Client: Which surface does this antibody Fv cover on the Lsr2 DNA-binding domain-containing protein from Actinomadura?

Target: MITMSDVYERDEWETDLSYARRIAHVEYGRRLRAWAKEKGLSVNERGRIPSAVMAMYGEATGDDLTTMLARIDREHGQPGAD

Starting design: VH: QVQLVQSGAEVKKPGSSVKVSCKASGYTFTIYEISWVRQAPGQGLEWMGRIIPADGDTNYAQKFQGRVTITADKSTSTAYMELSSLRSEDTAVYYCARFTLFITSADDPDYWGQGTTVTVSS VL: QSVLTQPPSASGTPGQRVTISCSGSSSNIGSGDVNWYQQLPGTAPKLLIYDNNKRPRGVPDRFSGSKSGTSASLAISGLQSEDEADYYCAAWDNSTNIDVFGGGIKLTVL

Co-folded model of the target and the binder:
């Protein structure tokens, strides 16, 4: 079992950017799964989330991981892709 | 830019084990999953299992439960698949593939390694 | 055998539209996302369609995907000789928590 503090510990090889991106993914997953539980939707505790569930979540809450990652990339540097 | 480079071909005897590596580059290794899929000669694709490197969580297809072990080394961005108690029907090309956990997009599709041929013969 | 059912083969002539089917269940195609893969001989599978009907960058728009109920379809319009390949559907199965594949379909361009 991994505790909350273990997930938030920076690995020694992580840059500020890679850490920020990882935390954004962890937090998004947690918020989405909490919302899904509240709505009575069945989603796996680990792994992939169906695109339909993510769409419902975004529509209901305005929480958009793509937008958050774009902001993080701008604040810490640019990704390698156009 | 995303690359998954697998270890070279293996020739094995029945009853032995094989461990195939999959070195990832060009992306943040810990926010995706790595799956292993094999293909026997003239046959279709068969999913074996996956690992989420961020926390080491694994899930295996029932057919391989007890014979397959998938691991990852976050510091080297490398995933491994070990298959034990090999039989002739395990002769196949073994692929690793990277999948997104939450977001798939036109610019972030899954990516597949080049494949590793494992031949099991006596 | 394969969890998802595909016909073993299909054929068409250049310029035609062909449709390749894939049948599953409520626990996979019915509840989750469908991917389609193209596999040329001797190569790794290549993602052709993700999330039921979306194309990765570089995949021509003559490839389209759809799903209805527990079935999915890949349509190829303006068929070309280089489309001759094996095509696989895939979906996540929520009852077993694994990816499941179709048996593959060999498309021949005549």
């Amino acid at each position: 079992m991994i505790t909350m503090s273990d997930v938030y510990e920076r690995d020694e090889w992580e840059t500020d950017l890679s850490y920020a991106r990882r935390i954004a993914h962890v937090e998004y997953g947690r918020r989405l799964r909490a919302w899904a539980k509240e709505k009575g939707l069945s989603v796996n505790e680990r792994g992939r989330i169906p695109s339909a569930v993510m769409a419902m979540y975004g529509e209901a809450t305005g929480d958009d991981l793509t937008t958050m990652l774009a902001r993080i990339d701008r604040e810490h540097g640019q990704p390698g892709a156009d | 830019q995303v690359q998954l480079v697998q270890s070279g071909a293996e020739v094995k005897k029945p009853g032995s084990s094989v461990k195939v590596s999959c070195k990832a580059s060009g992306y943040t290794f810990t926010i995706y999953e790595i799956s292993w899929v094999r293909q026997a000669p003239g046959q279709g694709l068969e999913w074996m299992g996956r690992i989420i490197p961020a926390d080491g969580d694994t899930n295996y297809a029932q057919k391989f439960q007890g014979r397959v072990t998938i691991t990852a080394d976050k510091s080297t961005s490398t995933a491994y698949m070990e298959l034990s108690s090999l039989r002739s029907e395990d002769t196949a090309v073994y692929y690793c593939a990277r999948f997104t956990l939450f977001i798939t997009s036109a610019d972030d599709p899954d990516y597949w390694g080049q494949g590793t041929t494992v031949t099991v013969s006596s | 055998q394969s969890v998802l059912t595909q016909p073993p083969s299909a054929s068409g002539t250049p310029g035609q539209r062909v449709t390749i089917s894939c049948s599953g269940s409520s626990s996979n195609i019915g509840s989750g996302d469908v991917n389609w893969y193209q596999q040329l001989p001797g190569t790794a599978p290549k993602l052709l369609i993700y999330d039921n009907n979306k194309r990765p960058r570089g995949v021509p728009d003559r490839f389209s995907g759809s799903k209805s109920g527990t079935s999915a379809s890949l349509a190829i319009s303006g068929l070309q000789s280089e489309d001759e390949a094996d095509y696989y559907c895939a979906a996540w199965d929520n009852s077993t928590n694994i990816d499941v594949f179709g048996g593959g379909i060999k498309l021949t361009v005549l």

Consultant: It covers several helical stretches and an arginine-bearing loop. Nothing here has been made or tested; structures and binding effects alike are predictions. Numbering is sequential along each chain.

Client: Heavy-chain T30V+D57S+L101M changes residues touching target W13, R46 and G47, respectively. What's the predicted effect on binding?

Consultant: Negative. Methionine keeps the backbone hydrogen bond to target I49, but the binder shifts, losing those W13 and R46 contacts and a salt bridge to target D11. These losses probably outweigh new hydrogen bonds from heavy-chain T28.

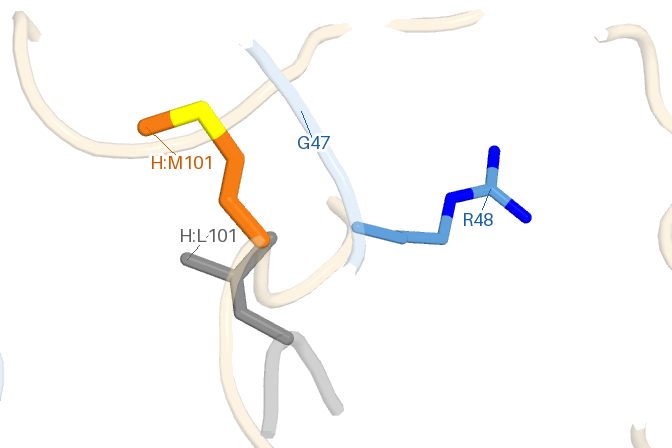
Heavy-chain L101M, old side chain gray and new orange, with target G47 and R48 in blue. Throughout, dashed lines are the polar contacts of just the one model drawn; some don't hold up in repeat predictions, and the text doesn't count them.

Client: Heavy-chain T30Y+I31N alters residues resting against target W13, R22 and H25. Is this mutant predicted to be the better binder?

Consultant: No, predicted worse. Tyrosine reaches target I2 and R22, and asparagine keeps isoleucine's partners. Packing lost elsewhere, at target W13, R48 and L65, may be responsible.

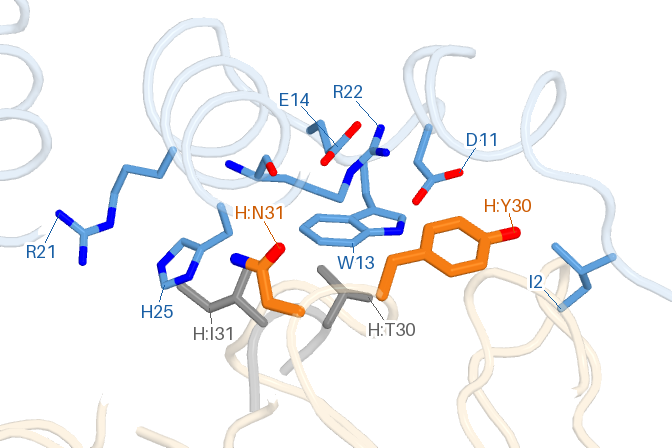
Heavy-chain T30Y+I31N with target I2, W13, R22 and H25.

Client: Heavy-chain F102 nestles among target H25, Y28, G29, I49, M54 and L65, while heavy-chain D55 and T100 only graze the target. What happens to affinity with heavy-chain D55V+T100Q+F102I?

Consultant: Predicted affinity falls sharply, and no reliable pose emerges. Isoleucine may fill the ring's largely hydrophobic pocket poorly, though its effect isn't isolated.

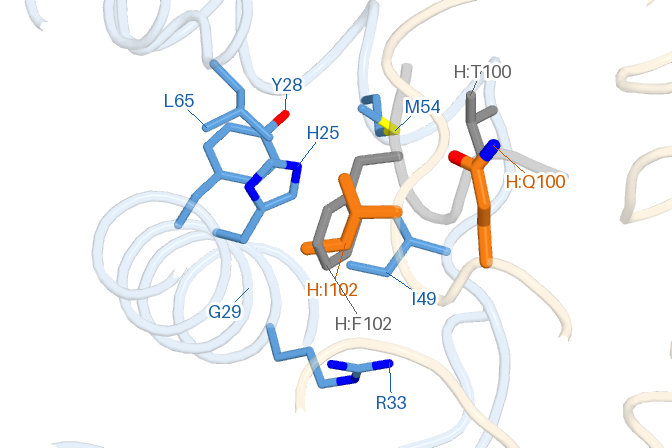
Heavy-chain T100Q+F102I with target H25, Y28, I49 and M54.

Client: Heavy-chain T30P+F102L replaces that ring and the threonine against target W13. Does it bind more or less avidly?

Consultant: Less avidly, the predictions suggest. The binder shifts, proline finds no stable partner, and leucine misses target Y28, M54 and L65. Hydrophobicity without the ring's size seems insufficient.

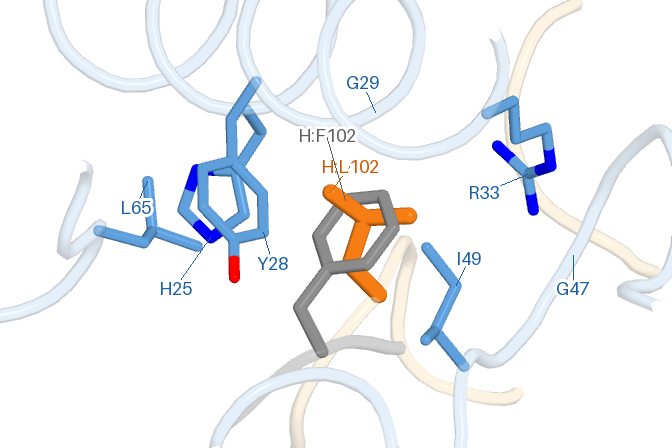
Heavy-chain F102L with target H25, Y28, G29 and I49.

Client: Heavy-chain T28L+F99M+F102E+I103V changes the same ring, plus residues grazing target S18 and touching target R48, L65 and T66. Does it enhance binding?

Consultant: No, it reduces predicted binding. In a shifted pose, glutamate pairs with target R33, but methionine leaves target R48. The new salt bridge probably cannot repay the lost aromatic packing.

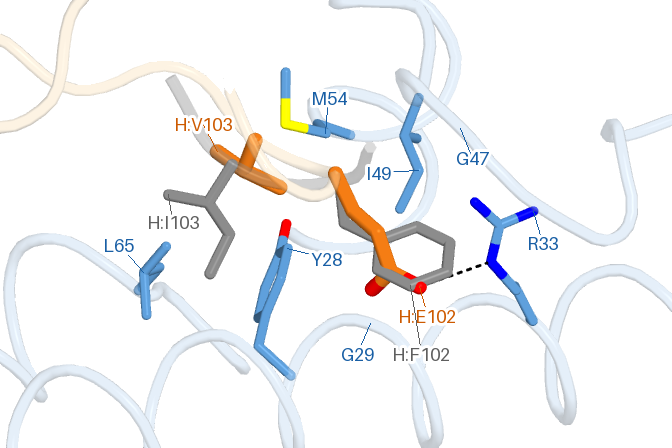
Heavy-chain F102E+I103V, the old binder overlaid on the new pose, with target Y28, R33, I49 and M54.

Client: Heavy-chain I52T+F99T+L101I comes with light-chain D33I. The original heavy-chain residues line target R46 through I49, and the aspartate hydrogen-bonds to target S51. Tell me whether this affects binding.

Consultant: It seems to: modelled binding weakens. Light-chain I33 touches target R48 and P50 but cannot replace the hydrogen bonds. The pose moves and heavy-chain E33 loses its salt bridge to target R48, suggesting a poorer fit around the loop.

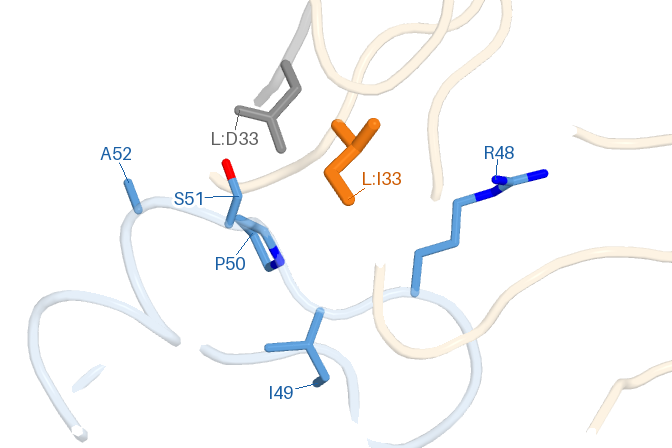
Light-chain D33I with target R48, P50 and S51.

Client: Heavy-chain F99H with light-chain S31L changes a ring against target R48 and a serine skimming target P50. The predicted effect?

Consultant: Positive, making this the best design so far. Histidine stays against target R48, while leucine brushes target A52. The gain may be indirect: heavy-chain L101 and T104 now meet target R48 and L65, and light-chain D51 hydrogen-bonds to target S51.

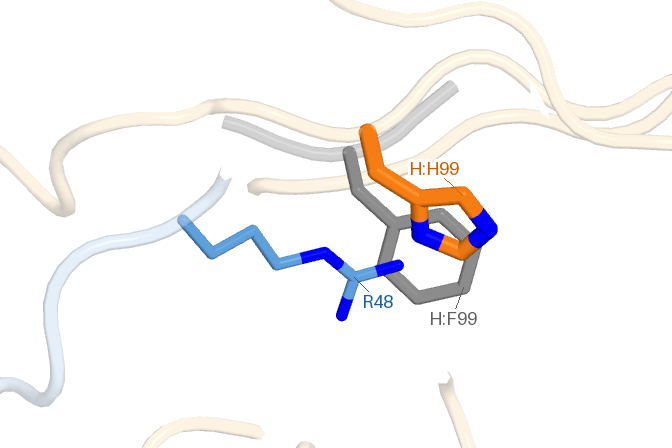
Heavy-chain F99H with target R48.

Client: On that background, take heavy-chain E33Q+R50G+G56R with light-chain N97D. The glutamate pairs with target R48, the asparagine bonds to target N44, and the others make little contact. Is this predicted to bind better?

Consultant: No, predicted worse. The target N44 bond survives, but glutamine offers target R48 only a hydrogen bond, and heavy-chain D55 loses its bridge to target R46. Poorer charge pairing is a likely cause.

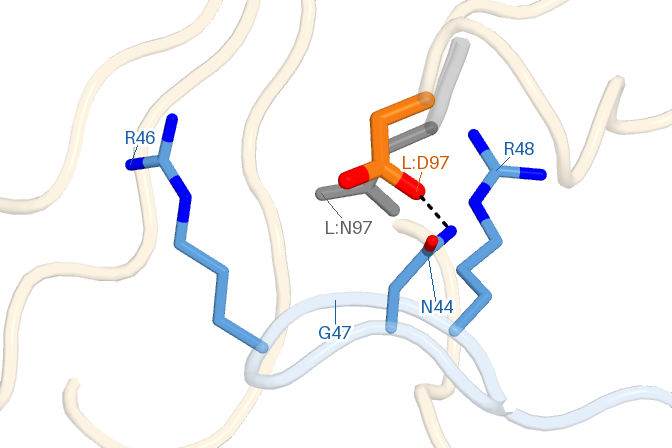
Light-chain N97D with target N44, R46 and R48.

Client: Heavy-chain T30 now grazes target R22, and heavy-chain D55 pairs with target R46. What happens to affinity with heavy-chain T30D+D55V?

Consultant: Computed affinity falls. The new aspartate pairs with target R22 but sits near acidic target D11 and E14, while valine gives up a salt bridge. Repulsion and that loss may both contribute.

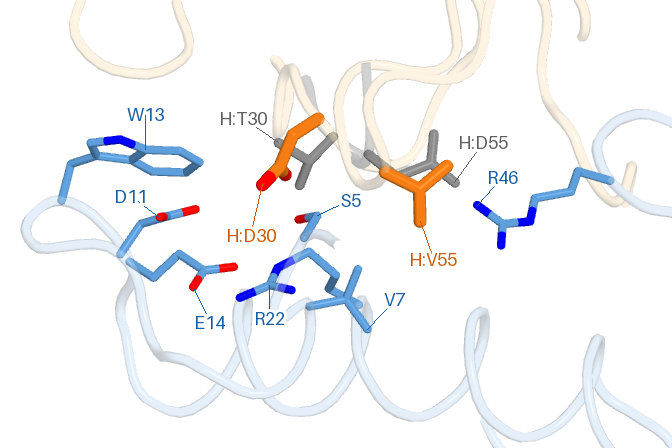
Heavy-chain T30D+D55V with target D11, E14, R22 and R46.

Client: Heavy-chain T28E+T100A+I103L changes residues that only skim target S18, R48, S51 and M54. Is binding more or less avid?

Consultant: More avid, by prediction, and all three carry forward. Glutamate forms a salt bridge with target R21 on a helix. That is a plausible reason, since alanine and leucine hardly engage, but no mutant isolates it.

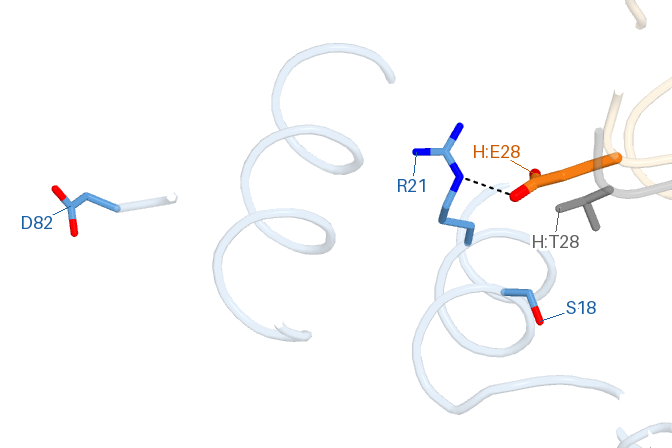
Heavy-chain T28E with target S18 and R21.

Client: In heavy-chain I52D+A54V+L103V+D110T, the old isoleucine brushes target R46, the leucine brushes target M54, and the others lack stable partners. Does it enhance binding?

Consultant: Yes, it enhances predicted binding and becomes the best design so far. Heavy-chain D52 pairs with target R46, and heavy-chain V54 rests against target R22. Added charge pairing and packing probably help; the other two gain no contacts.

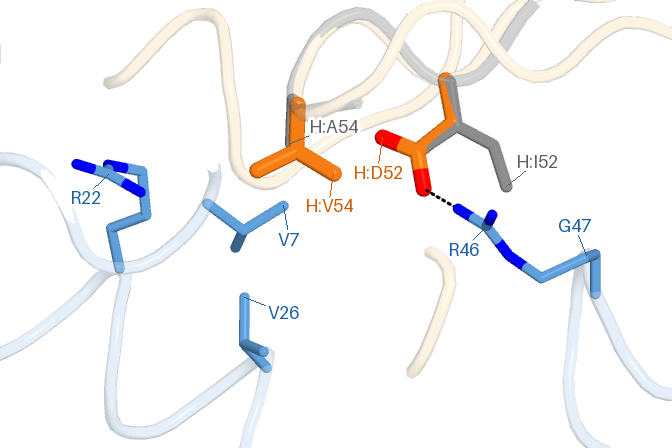
Heavy-chain I52D+A54V with target R22 and R46.

Client: Heavy-chain E28D+D57L with light-chain W92Y alters partners of target R21, R46 and R48, respectively. Tell me whether binding changes.

Consultant: It seems to: predicted binding weakens. Leucine and tyrosine still touch their arginines, but the shorter aspartate apparently cannot reach target R21 well enough for a salt bridge.

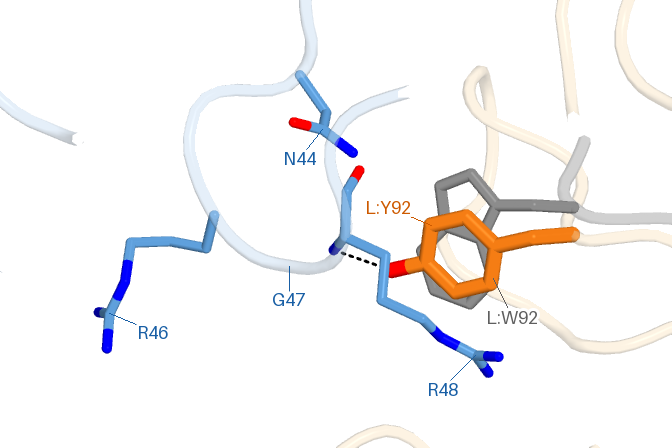
Light-chain W92Y with target G47 and R48.

Client: Heavy-chain L101I with light-chain D33Y+N94D changes a leucine against target G47 and R48, and hydrogen-bond partners of target S51 and N44. What's the predicted effect?

Consultant: Negative. The new aspartate bonds to target S42, but isoleucine keeps only its backbone bond, and tyrosine drops the bonds to target S51. Both losses plausibly loosen the hold around the loop.

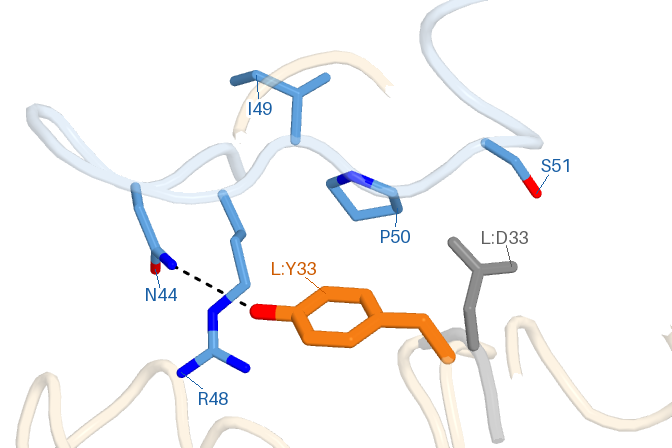
Light-chain D33Y with target P50 and S51.

Client: Consider heavy-chain E28T+T110V with light-chain N97D. The glutamate pairs with target R21, heavy-chain T110 has no partner, and the asparagine bonds to target N44 and R46. Is this a better binder?

Consultant: No, predicted worse. Heavy-chain T28 touches target S18 instead, light-chain D97 disengages, and heavy-chain D52 loses its bridge to target R46. The missing polar contacts probably explain it.

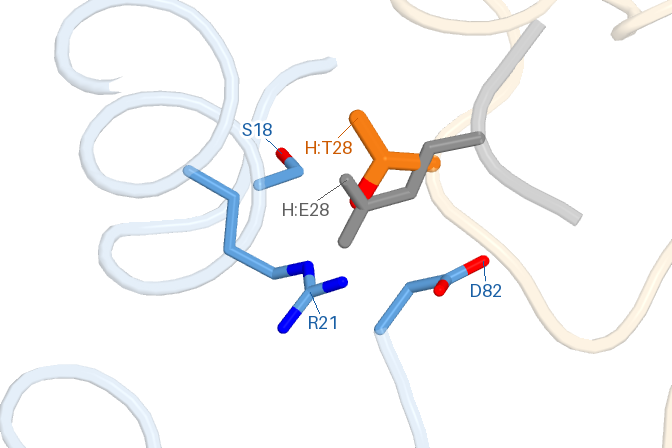
Heavy-chain E28T with target S18 and R21.

Client: Heavy-chain R50Q+V103F+T104I changes residues grazing target G47 and M54 and resting on target L65. What happens to affinity?

Consultant: Expected affinity falls. Isoleucine keeps target L65, but phenylalanine finds no lasting contact. Hydrogen bonds from heavy-chain H99 and L101 to the target loop disappear, perhaps because the added bulk disturbs CDR-H3.

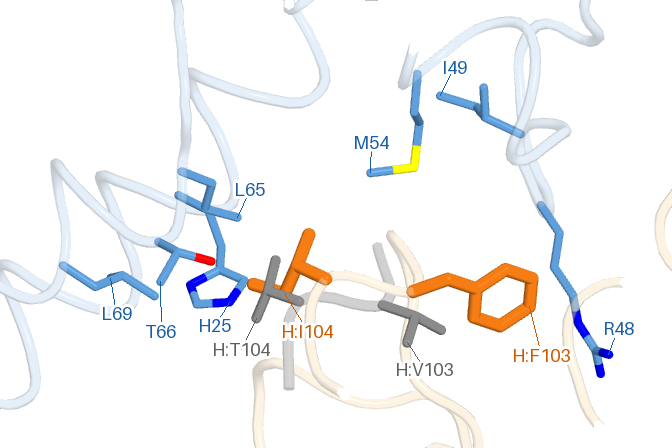
Heavy-chain V103F+T104I with target I49, M54 and L65.

Client: Heavy-chain R50S+D55Y with light-chain D99W replaces an arginine skimming target G47 and acids paired with target R46 and R48. Does it bind more or less avidly?

Consultant: Less avidly, as modelled. The rings lie against those target arginines, but heavy-chain E33 and D52 also lose their salt bridges. New light-chain bridges to target R48 apparently don't compensate.

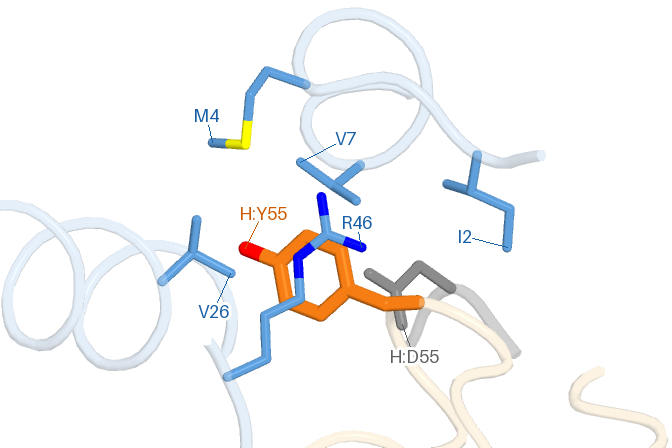
Heavy-chain D55Y with target M4, V7 and R46.

Client: Which design comes out best overall?

Consultant: The one with heavy-chain T28E+I52D+A54V+F99H+T100A+I103V+D110T and light-chain S31L. It is predicted to bind far better than the start, with a confidently modelled interface.

Final design: VH: QVQLVQSGAEVKKPGSSVKVSCKASGYEFTIYEISWVRQAPGQGLEWMGRIDPVDGDTNYAQKFQGRVTITADKSTSTAYMELSSLRSEDTAVYYCARHALFVTSADDPTYWGQGTTVTVSS VL: QSVLTQPPSASGTPGQRVTISCSGSSSNIGLGDVNWYQQLPGTAPKLLIYDNNKRPRGVPDRFSGSKSGTSASLAISGLQSEDEADYYCAAWDNSTNIDVFGGGIKLTVL

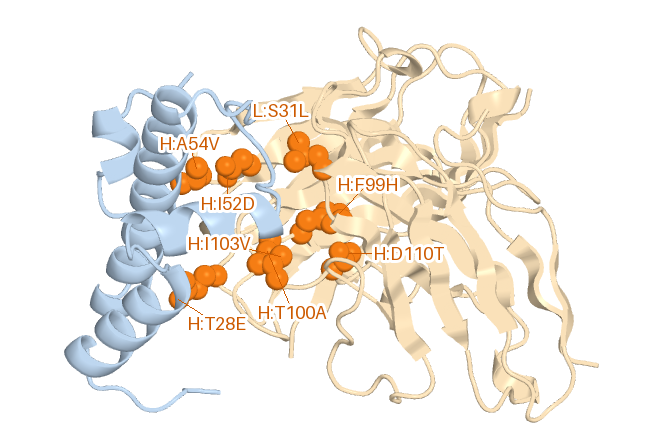
The final complex, target pale blue and binder pale orange, with side chains that differ from the start as orange spheres.

Client: What does this target want from a binder?

Consultant: The mutations come in groups, so individual preferences are inferred. The predictions favor acids facing the target's arginines: the long heavy-chain E28 for R21, heavy-chain D52 and D55 for R46, and heavy-chain E33 with light-chain D99 for R48.

They also favor an aromatic ring at heavy-chain F102 for the hydrophobic pocket, heavy-chain H99 and L101 with light-chain W92 along the target loop, and hydrogen bonds from light-chain D33 and N97 to target S51 and N44.

They disfavor shrinking that ring, trading paired acids for hydrophobic residues, adding bulk at heavy-chain position 103, and placing negative charge beside target D11 and E14.